The binder covers a patch on a DUF1905 domain-containing protein from unclassified Armatimonadota: a loop bearing tyrosine and tryptophan, beside strands with hydrophobic side chains. Every structure and verdict here comes from computer prediction, with no laboratory measurement behind it.

Target: MEIPFEAVAFEWRGPAPFLFARLPEEAAAQVRAVARELSYGWGCITCTVTVGDTTVKTSLMPKDGGYLVPLKVDLQRAENLTVDSVVVGTVRLGSG

Starting antibody Fv: VH: EVQLQESGPSLVKPSQTLSLTCSVTGDSVTSGFRNWIRKFPGNKLEYMGYINEFGFTYYNPSLKSRISITRDTSKNQYYLQLNSVTTEDTATYYCARGEPDGALHYWGQGTTLTVSS VL: DVLMTQTPLSLPVSLGDQASISCRSSQSLLSKDGYSSLEWYLQKPGQSPKLLIYKVSNRFSGVPDRFSGSGSGTDFTLKISRVEAEDLGVYYCFQVNINSATFGAGTKLELK

Computed backbone of the complex, before any changes:
């Protein structure tokens, strides 16, 4: 299941930058529709994220009724993502 | 090689604050879920809480008003603070690295803490 | 709060025996928000706990195939097909969900 999204990258607190994009409500609703089947444990959902030409494995993090997409350092470097970058990407849910 | 090592006092008086450190080597403290677990006399285990990659925390409701989990990325350490301890907090304390599914892959050796007057 | 009940609390065996340990939850580990994770740990004497099984039935890396996990809902079982001396210790089940994480009381696997 592939879910397109567009969101602004933001920093979550800490001494080292943690970059996220919050799924917009339309995308988050699609994730919630399948969350019962795909989530385990603490409610995280395994996925791949594609931005530009770069695809990485990660997990969607549940937060405040929605989901955060972690923008890990190798994705940030490959796609030149920083705070306030507009992230246009696709989330593919599950591992296969 | 990922290693975790607990450190702190072995004895604390009732009503004081317990403070423990988990030192992490071979891995970044910001990688994975960083957990605290304790084992009471009699071999009962209690999950205490975590701080995850992003600084989000979870605390066991039975400890919620007394527990704090924090980290220091420059020292590659994370910490347990437990306020207002009683003799019932006497236990062996473990730090552990886990995954988002809750699986605890790497454990420290444990440190025994006694609460006694 | 989710209570995890393990039976038996003590399991005396001879080497080579099959062993079976039960874990039951006070409420279903299937939920509207997703499945809870159910895991098994072994603590050998003088060691820290070690992960054996995650997500009910998946063996962790390096765990021998004589260990198997099964179950769903409220009933879960760890089986050891042929007990070896290195398997002795205390076994714990553990459930995790978004709001809760609970260990069972433990089952001591020991020689008769």
């Amino acid at each position: 299941m592939e879910i397109p999204f567009e969101a602004v990258a933001f920093e979550w607190r800490g001494p080292a930058p943690f970059l996220f994009a919050r799924l917009p409500e339309e995308a988050a609703a699609q994730v919630r529709a399948v969350a019962r089947e795909l989530s385990y444990g603490w409610g995280c959902i395994t996925c791949t994220v594609t931005v530009g030409d770069t695809t990485v494995k990660t997990s969607l993090m549940p937060k405040d009724g929605g989901y955060l997409v972690p923008l890990k350092v190798d994705l940030q470097r490959a796609e030149n993502l920083t705070v306030d970058s507009v992230v246009v990407g696709t989330v593919r849910l599950g591992s296969g | 090689e990922v290693q975790l090592q607990e450190s702190g006092p072995s004895l604390v008086k009732p009503s004081q604050t317990l403070s423990l450190t988990c030192s992490v080597t071979g891995d970044s403290v910001t990688s994975g879920f960083r957990n605290w677990i304790r084992k009471f006399p009699g071999n009962k285990l209690e999950y205490m809480g975590y701080i995850n990659e992003f600084g989000f925390t979870y605390y066991n409701p039975s400890l919620k008003s007394r527990i704090s989990i924090t980290r220091d990325t420059s020292k590659n350490q994370y910490y347990l603070q437990l306020n207002s301890v009683t003799t019932e907090d006497t236990a062996t304390y473990y730090c552990a690295r886990g995954e988002p599914d809750g699986a605890l892959h790497y454990w420290g050796q444990g440190t025994t803490l006694t609460v006694s007057s | 709060d989710v209570l995890m009940t393990q039976t038996p609390l003590s399991l005396p065996v001879s080497l080579g025996d099959q062993a079976s340990i039960s874990c039951r939850s006070s409420q279903s580990l299937l939920s509207k928000d997703g499945y809870s994770s159910l895991e098994w740990y072994l603590q050998k004497p003088g060691q820290s706990p070690k992960l054996l099984i995650y997500k009910v039935s998946n063996r962790f890396s390096g765990v021998p195939d004589r260990f198997s996990g099964s179950g769903s809902g409220t009933d879960f079982t760890l089986k050891i097909s042929r007990v070896e001396a290195e398997d002795l210790g205390v076994y714990y089940c553990f459930q995790v969900n978004i709001n809760s994480a609970t260990f069972g009381a433990g089952t001591k696997l020991e020689l008769k």

Numbering runs sequentially along each chain. Binder residues are marked VH or VL, and unmarked residues are the target's. Each mutant is built on, and compared with, the best so far, called the working design.

Q: VH Phe56 (CDR-H2) lies against Trp12, Lys63 and Leu68, while VH Asp101 (CDR-H3) grazes Tyr40 and Gly41. What does VH p.Phe56Pro + p.Asp101Glu do?

A: It is predicted to be deleterious and is dropped. No reliable pose emerges. Proline may remove useful packing and strain the loop, though glutamate could also contribute.

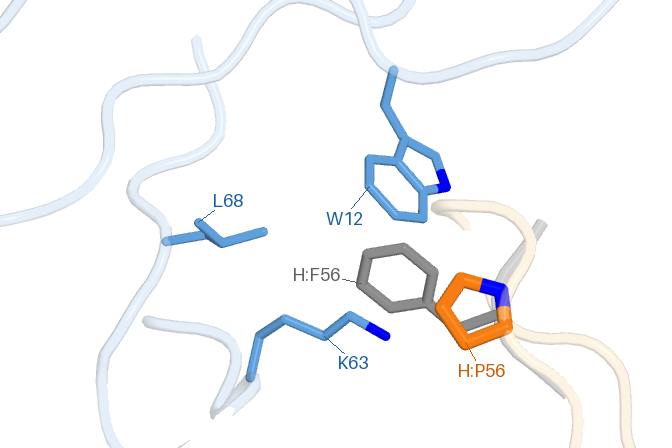
VH p.Phe56Pro, overlaid on the earlier pose near Trp12, Lys63 and Leu68, with the old side chain gray, the new orange and target residues blue. Dashes in these pictures mark polar contacts in a single prediction; the discussion ignores those that don't recur across predictions.

Q: In CDR-L1, VL Gly34 brushes Ala35, Arg36 and Ser39. VL Tyr35 contacts Tyr40 and makes backbone hydrogen bonds with Ser39 and Gly41. How does VL p.Gly34Trp + p.Tyr35Thr fare?

A: It scores above the start and becomes the working design. Threonine keeps the Tyr40 and Gly41 interactions and bonds to Arg36's backbone, while tryptophan only skims Arg36. The tyrosine ring appears dispensable.

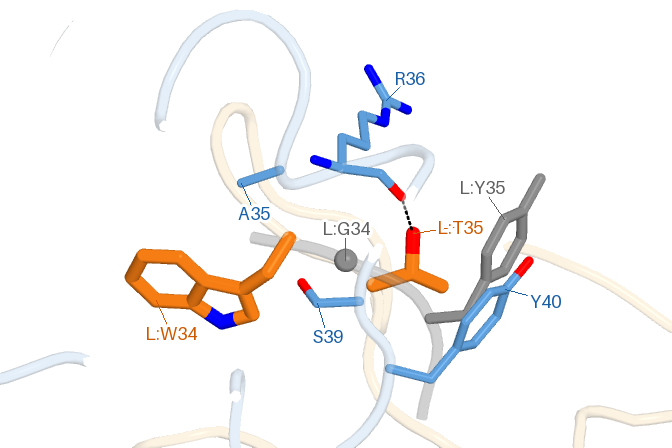
VL p.Gly34Trp + p.Tyr35Thr beside Ala35, Arg36, Ser39 and Tyr40.

Q: VH Phe54 nestles among Phe18, Phe20, Met61 and Pro70, and VL Asn97 (CDR-L3) skims Gly41 and Trp42. What follows from VH p.Phe54Leu + VL p.Asn97Asp?

A: The predicted effect is strongly negative, so neither stays. The complex cannot be modelled confidently. Leucine may underfill the hydrophobic patch, or the added charge may be unwelcome.

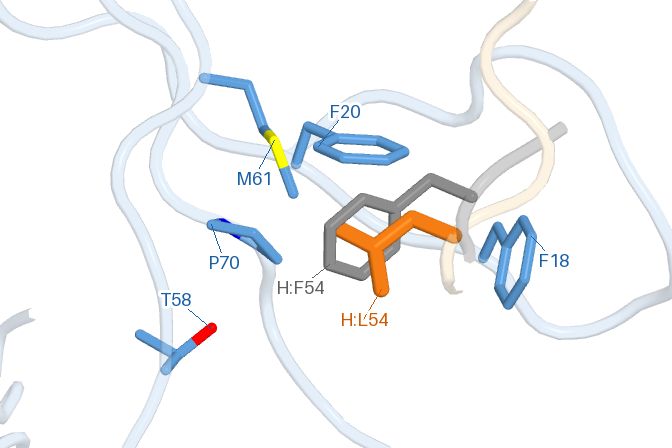
VH p.Phe54Leu near Phe18, Phe20, Met61 and Pro70.

Q: VH Phe33 (CDR-H1) meets Trp42 and Cys44, VH Tyr58 rests on Trp42, and VH Gly102 grazes it. What about VH p.Phe33Leu + p.Tyr58Pro + p.Gly102Tyr?

A: This mutant scores far below the working design and is discarded. Its placement is uncertain, plausibly because Trp42 loses two aromatic neighbours while bulk is added nearby.

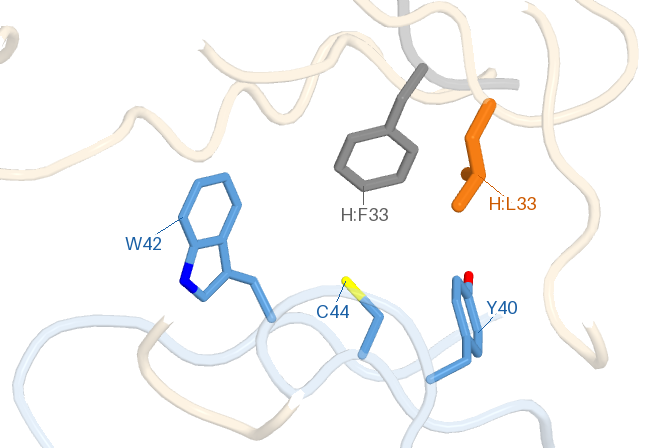
VH p.Phe33Leu near Tyr40, Trp42 and Cys44.

Q: VH Asn52 lightly touches Met61, and VH Pro100 makes a backbone hydrogen bond with Trp42. What does VH p.Asn52His + p.Pro100Ile bring?

A: It underperforms in silico and is set aside. Histidine packs against Met61, and isoleucine keeps the bond and reaches Cys44. However, VH Phe54 loses Phe20, which may outweigh those gains.

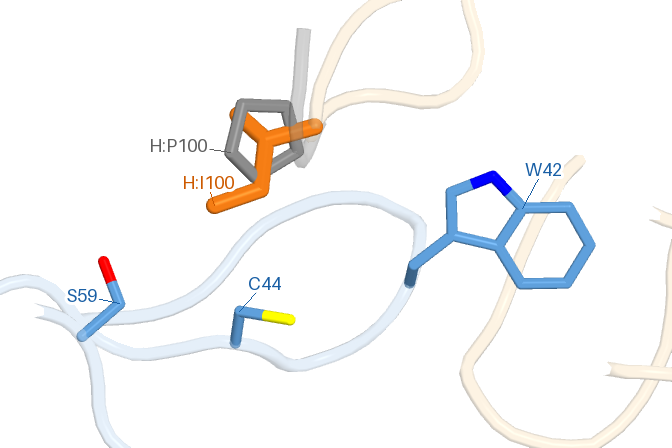
VH p.Pro100Ile near Trp42, Cys44 and Ser59.

Q: VH Phe33 and VH Tyr50 both press on Trp42. How does VH p.Phe33Gln + p.Tyr50Pro compare?

A: It is predicted to be strongly deleterious, and the working design stands. No dependable pose is found. Trp42 probably misses the two rings, and proline may also distort the binder's strand.

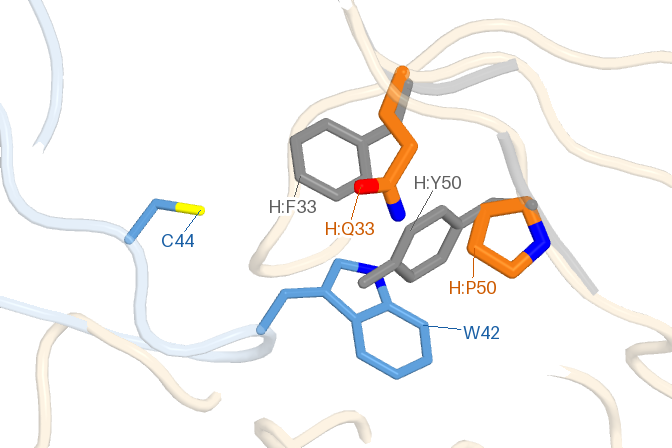
VH p.Phe33Gln + p.Tyr50Pro, overlaid on the earlier pose near Trp42 and Cys44.

Q: VH Phe56 now contacts Trp12, Phe20, Met61 and Leu68. VL Trp34 skims Arg36, and VL Asn97 skims Gly41 and Trp42. What comes of VH p.Phe56Met + VL p.Trp34Val + VL p.Asn97Ser?

A: The predicted effect is positive, and all three carry forward. Methionine retains Phe20 and Met61, valine settles against Ser39 and Tyr40, and serine remains peripheral. VH Thr57 and VH Thr70 gain Pro15, although VL Thr35 loses its Arg36 bond. Smaller side chains may allow closer seating.

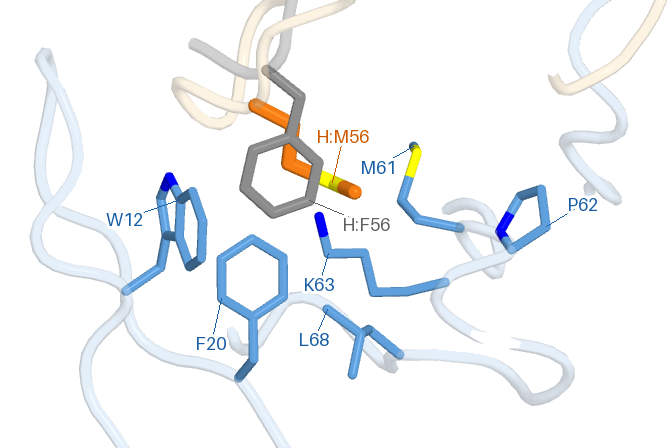
VH p.Phe56Met near Trp12, Phe20, Met61 and Leu68.

Q: VL Asp33 contacts Arg32 and bonds to Arg36's backbone. VL Ser97 grazes Gly41 and Trp42, while VL Ile98 bonds to Gly41 and touches Gly43 and Pro62. What does VL p.Asp33Asn + p.Ser97Asn + p.Ile98Ser do?

A: It scores below the working design and is not kept. VL Asn33 has no stable contact, VL Asn97 stays peripheral, and VL Ser98 keeps only the backbone bond. Lost hydrophobic packing, or lost charge beside the arginines, could be responsible.

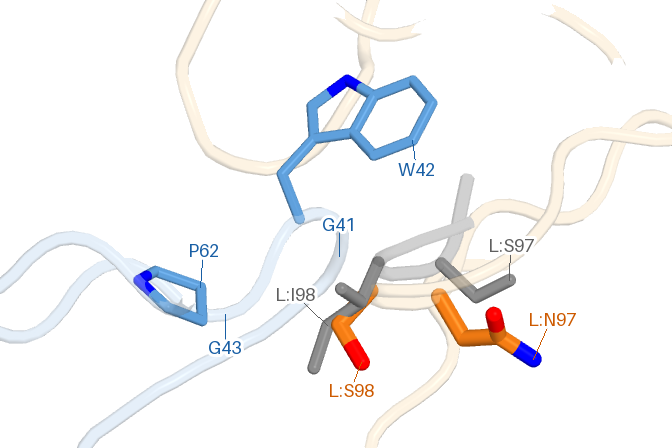
VL p.Ser97Asn + p.Ile98Ser near Gly41, Trp42, Gly43 and Pro62.

Q: VH Thr57 touches Pro15, and VH Pro100 contacts Cys44 and bonds to Trp42's backbone. What is the effect of VH p.Thr57Leu + p.Pro100Ile?

A: The pair is predicted to be beneficial and is adopted. Leucine keeps Pro15, and isoleucine keeps Cys44 but loses the bond. Leucine may suit the nonpolar proline ring, though the contacts explain little. The same isoleucine appeared in an unfavourable mutant earlier, so context may matter.

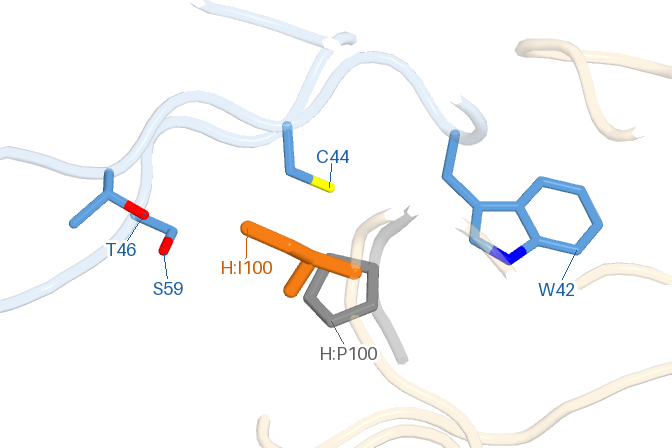
VH p.Pro100Ile near Trp42, Cys44, Thr46 and Ser59.

Q: VH Asp101 and VL Thr35 lean on Tyr40. The threonine also bonds to Gly41, which VL Ser37 brushes. How does VH p.Asp101His + VL p.Thr35Pro + VL p.Ser37Asp fare?

A: It outperforms the working design in silico and replaces it. Histidine contacts Tyr40 and hydrogen-bonds to the backbones of Tyr40 and Trp42. Proline keeps the Gly41 bond and meets Arg36, while aspartate reaches Tyr40. Bonding to Arg36 passes from VL Ser31 to VL Leu30 and VL Lys32. Together, these changes probably secure the target loop.

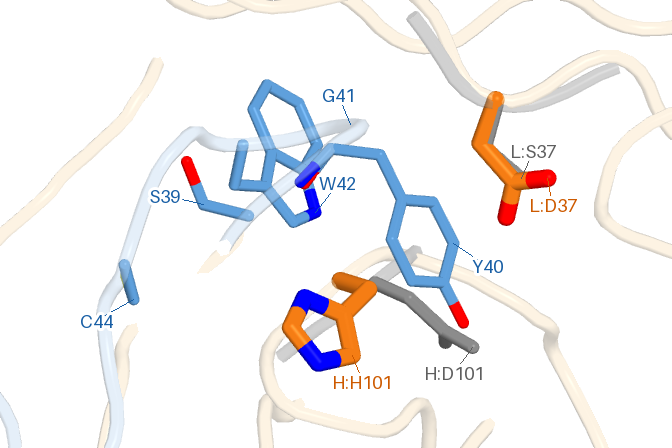
VH p.Asp101His + VL p.Ser37Asp near Tyr40, Gly41 and Trp42.

Q: VH Tyr50 contacts Trp42, VH Ile100 contacts Cys44, and VL Val34 contacts Ser39 and Tyr40. What about VH p.Tyr50Trp + VH p.Ile100Pro + VL p.Val34Ile?

A: The predicted effect is negative, so all are rejected. The VH replacements keep their partners, and VL Ile34 touches Ala35, Tyr40 and Gly43. VH His101 loses both hydrogen bonds, a plausible cost.

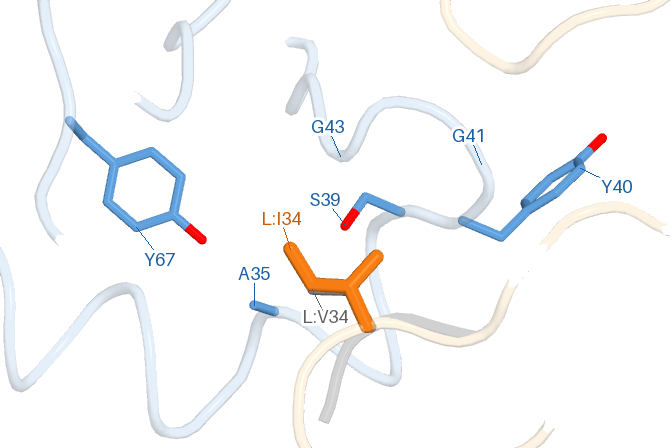
VL p.Val34Ile near Ala35, Ser39, Tyr40 and Gly43.

Q: VH Phe33 sits on Trp42, and VH Met56 on Phe20 and Met61. VL Pro35 meets Arg36 and bonds to Gly41. What follows from VH p.Phe33Trp + VH p.Met56Pro + VL p.Pro35Leu?

A: It scores far below the working design and is abandoned. Tryptophan adds Cys44 and leucine preserves its contacts, but VH Pro56 only grazes Trp12 and Phe18. The binder shifts, with VH Phe54 losing Phe18 and the Pro15 contacts vanishing, which suggests disrupted CDR-H2 packing.

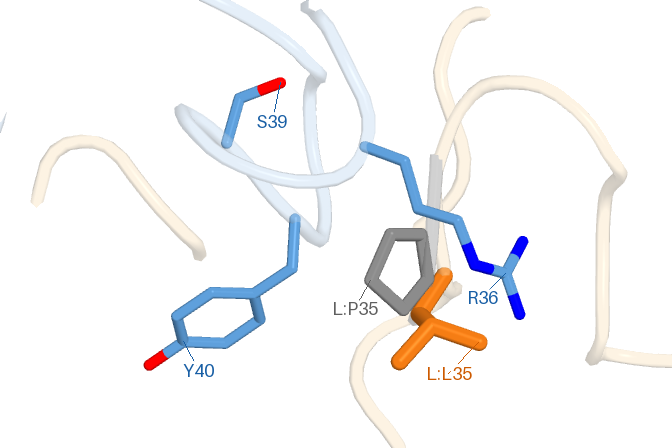
VL p.Pro35Leu near Arg36, Ser39 and Tyr40.

Q: VH Ile51 skims Pro15 and Ala16, and VL Asp33 now only brushes Ala35 and Arg36. What does VH p.Ile51Gln + VL p.Asp33Glu bring?

A: It is predicted to be deleterious and goes no further. Glutamate gains a backbone bond to Arg36, but glutamine makes no lasting contact. VH Leu57 and VH Thr70 lose Pro15, perhaps because the isoleucine helped position them.

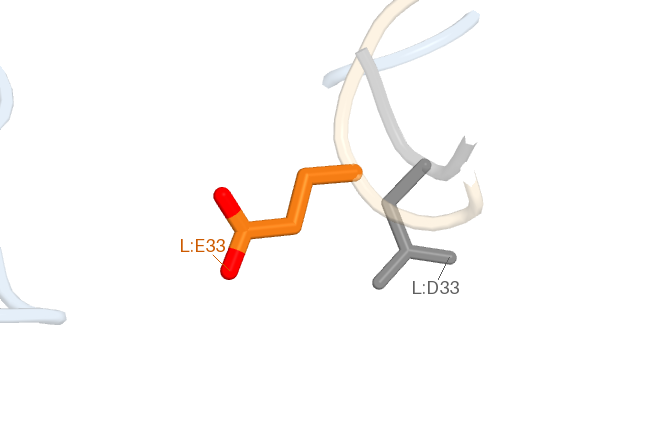
VL p.Asp33Glu, with no target residue close enough to draw.

Q: VH Tyr50 rests on Trp42, VL Ser31 grazes Arg36, and framework VL Tyr54 grazes Tyr40. How does VH p.Tyr50Glu + VL p.Ser31Gly + VL p.Tyr54His compare?

A: It underperforms badly in silico and is dropped. No trustworthy pose results. Replacing a ring with a charge against Trp42 is a likely cause, though it is not tested alone.

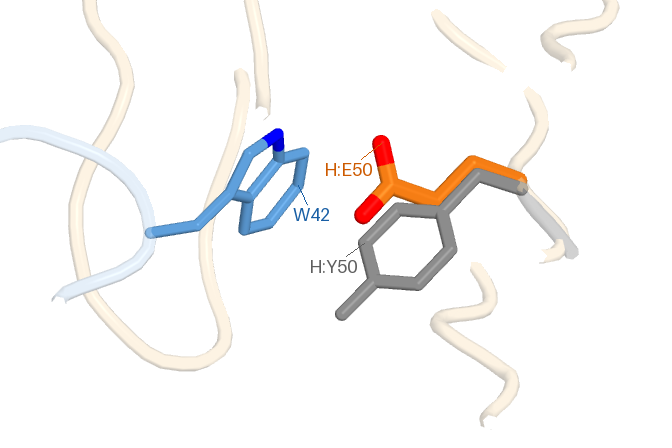
VH p.Tyr50Glu, overlaid on the earlier pose beside Trp42.

Q: VH Gly55 lies lightly against Trp12, Pro15 and Ala16, and VL Ser36 against Tyr40 and Gly41. What comes of VH p.Gly55Lys + VL p.Ser36Thr?

A: The predicted effect is strongly negative, and neither is retained. Lysine loses Trp12 and threonine loses Tyr40. VH His101's hydrogen bonds and VH Thr70's Pro15 contact also disappear, so the added bulk may disturb the fit.

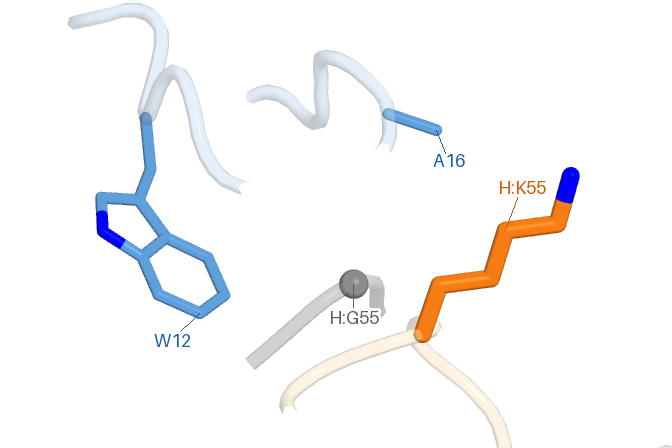
VH p.Gly55Lys near Trp12 and Ala16.

Q: VH Leu57 contacts Pro15, while VH His101 packs against Tyr40 and bonds to the Tyr40 and Trp42 backbones. What does VH p.Leu57Asn + p.His101Tyr do?

A: It scores far below the working design, which stays. The pose is unresolved. Tyrosine may be too large to reproduce histidine's bonding, and asparagine may suit Pro15 poorly.

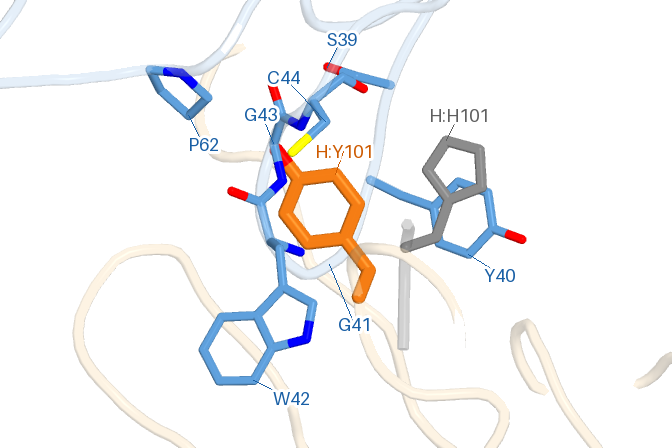
VH p.His101Tyr, overlaid on the earlier pose near Tyr40, Gly41 and Trp42.

The best design carries VH p.Phe56Met + p.Thr57Leu + p.Pro100Ile + p.Asp101His and VL p.Gly34Val + p.Tyr35Pro + p.Ser37Asp + p.Asn97Ser. It scores far above the start, with a confidently predicted interface.

Final sequence: VH: EVQLQESGPSLVKPSQTLSLTCSVTGDSVTSGFRNWIRKFPGNKLEYMGYINEFGMLYYNPSLKSRISITRDTSKNQYYLQLNSVTTEDTATYYCARGEIHGALHYWGQGTTLTVSS VL: DVLMTQTPLSLPVSLGDQASISCRSSQSLLSKDVPSDLEWYLQKPGQSPKLLIYKVSNRFSGVPDRFSGSGSGTDFTLKISRVEAEDLGVYYCFQVSINSATFGAGTKLELK

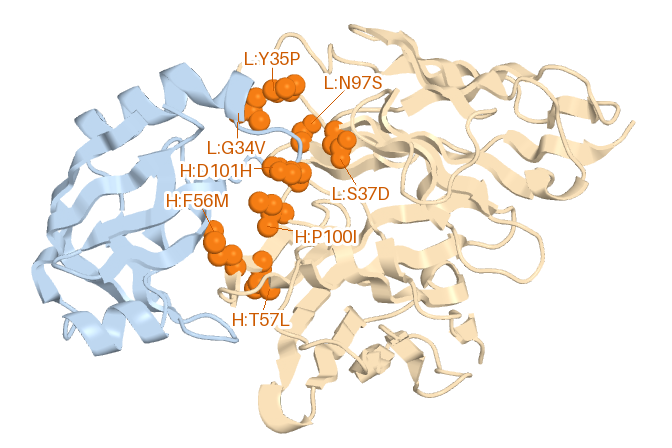
The final complex, with the target pale blue, the binder pale orange and side chains that differ from the start as orange spheres.

Because mutations came in groups, individual preferences remain inferences. The predictions favor surrounding Trp42 with the aromatic VH Phe33, Tyr47, Tyr50 and Tyr58. They also favor hydrophobic cover: VH Phe54 and Met56 over the patch around Phe20 and Met61, VH Leu57 at Pro15, VH Ile100 at Cys44 and VL Ile98 at Pro62.

Along the target loop, they favor backbone hydrogen bonds, from VH His101 to Tyr40 and Trp42 and from VL Pro35 and VL Ile98 to Gly41, with compact VL Val34 and VL Asp37 against Tyr40. They argue against removing the rings around Trp42, shrinking VH Phe54, placing proline at VH 50, 56 or 58, and enlarging VH Gly55 or VL Ser36.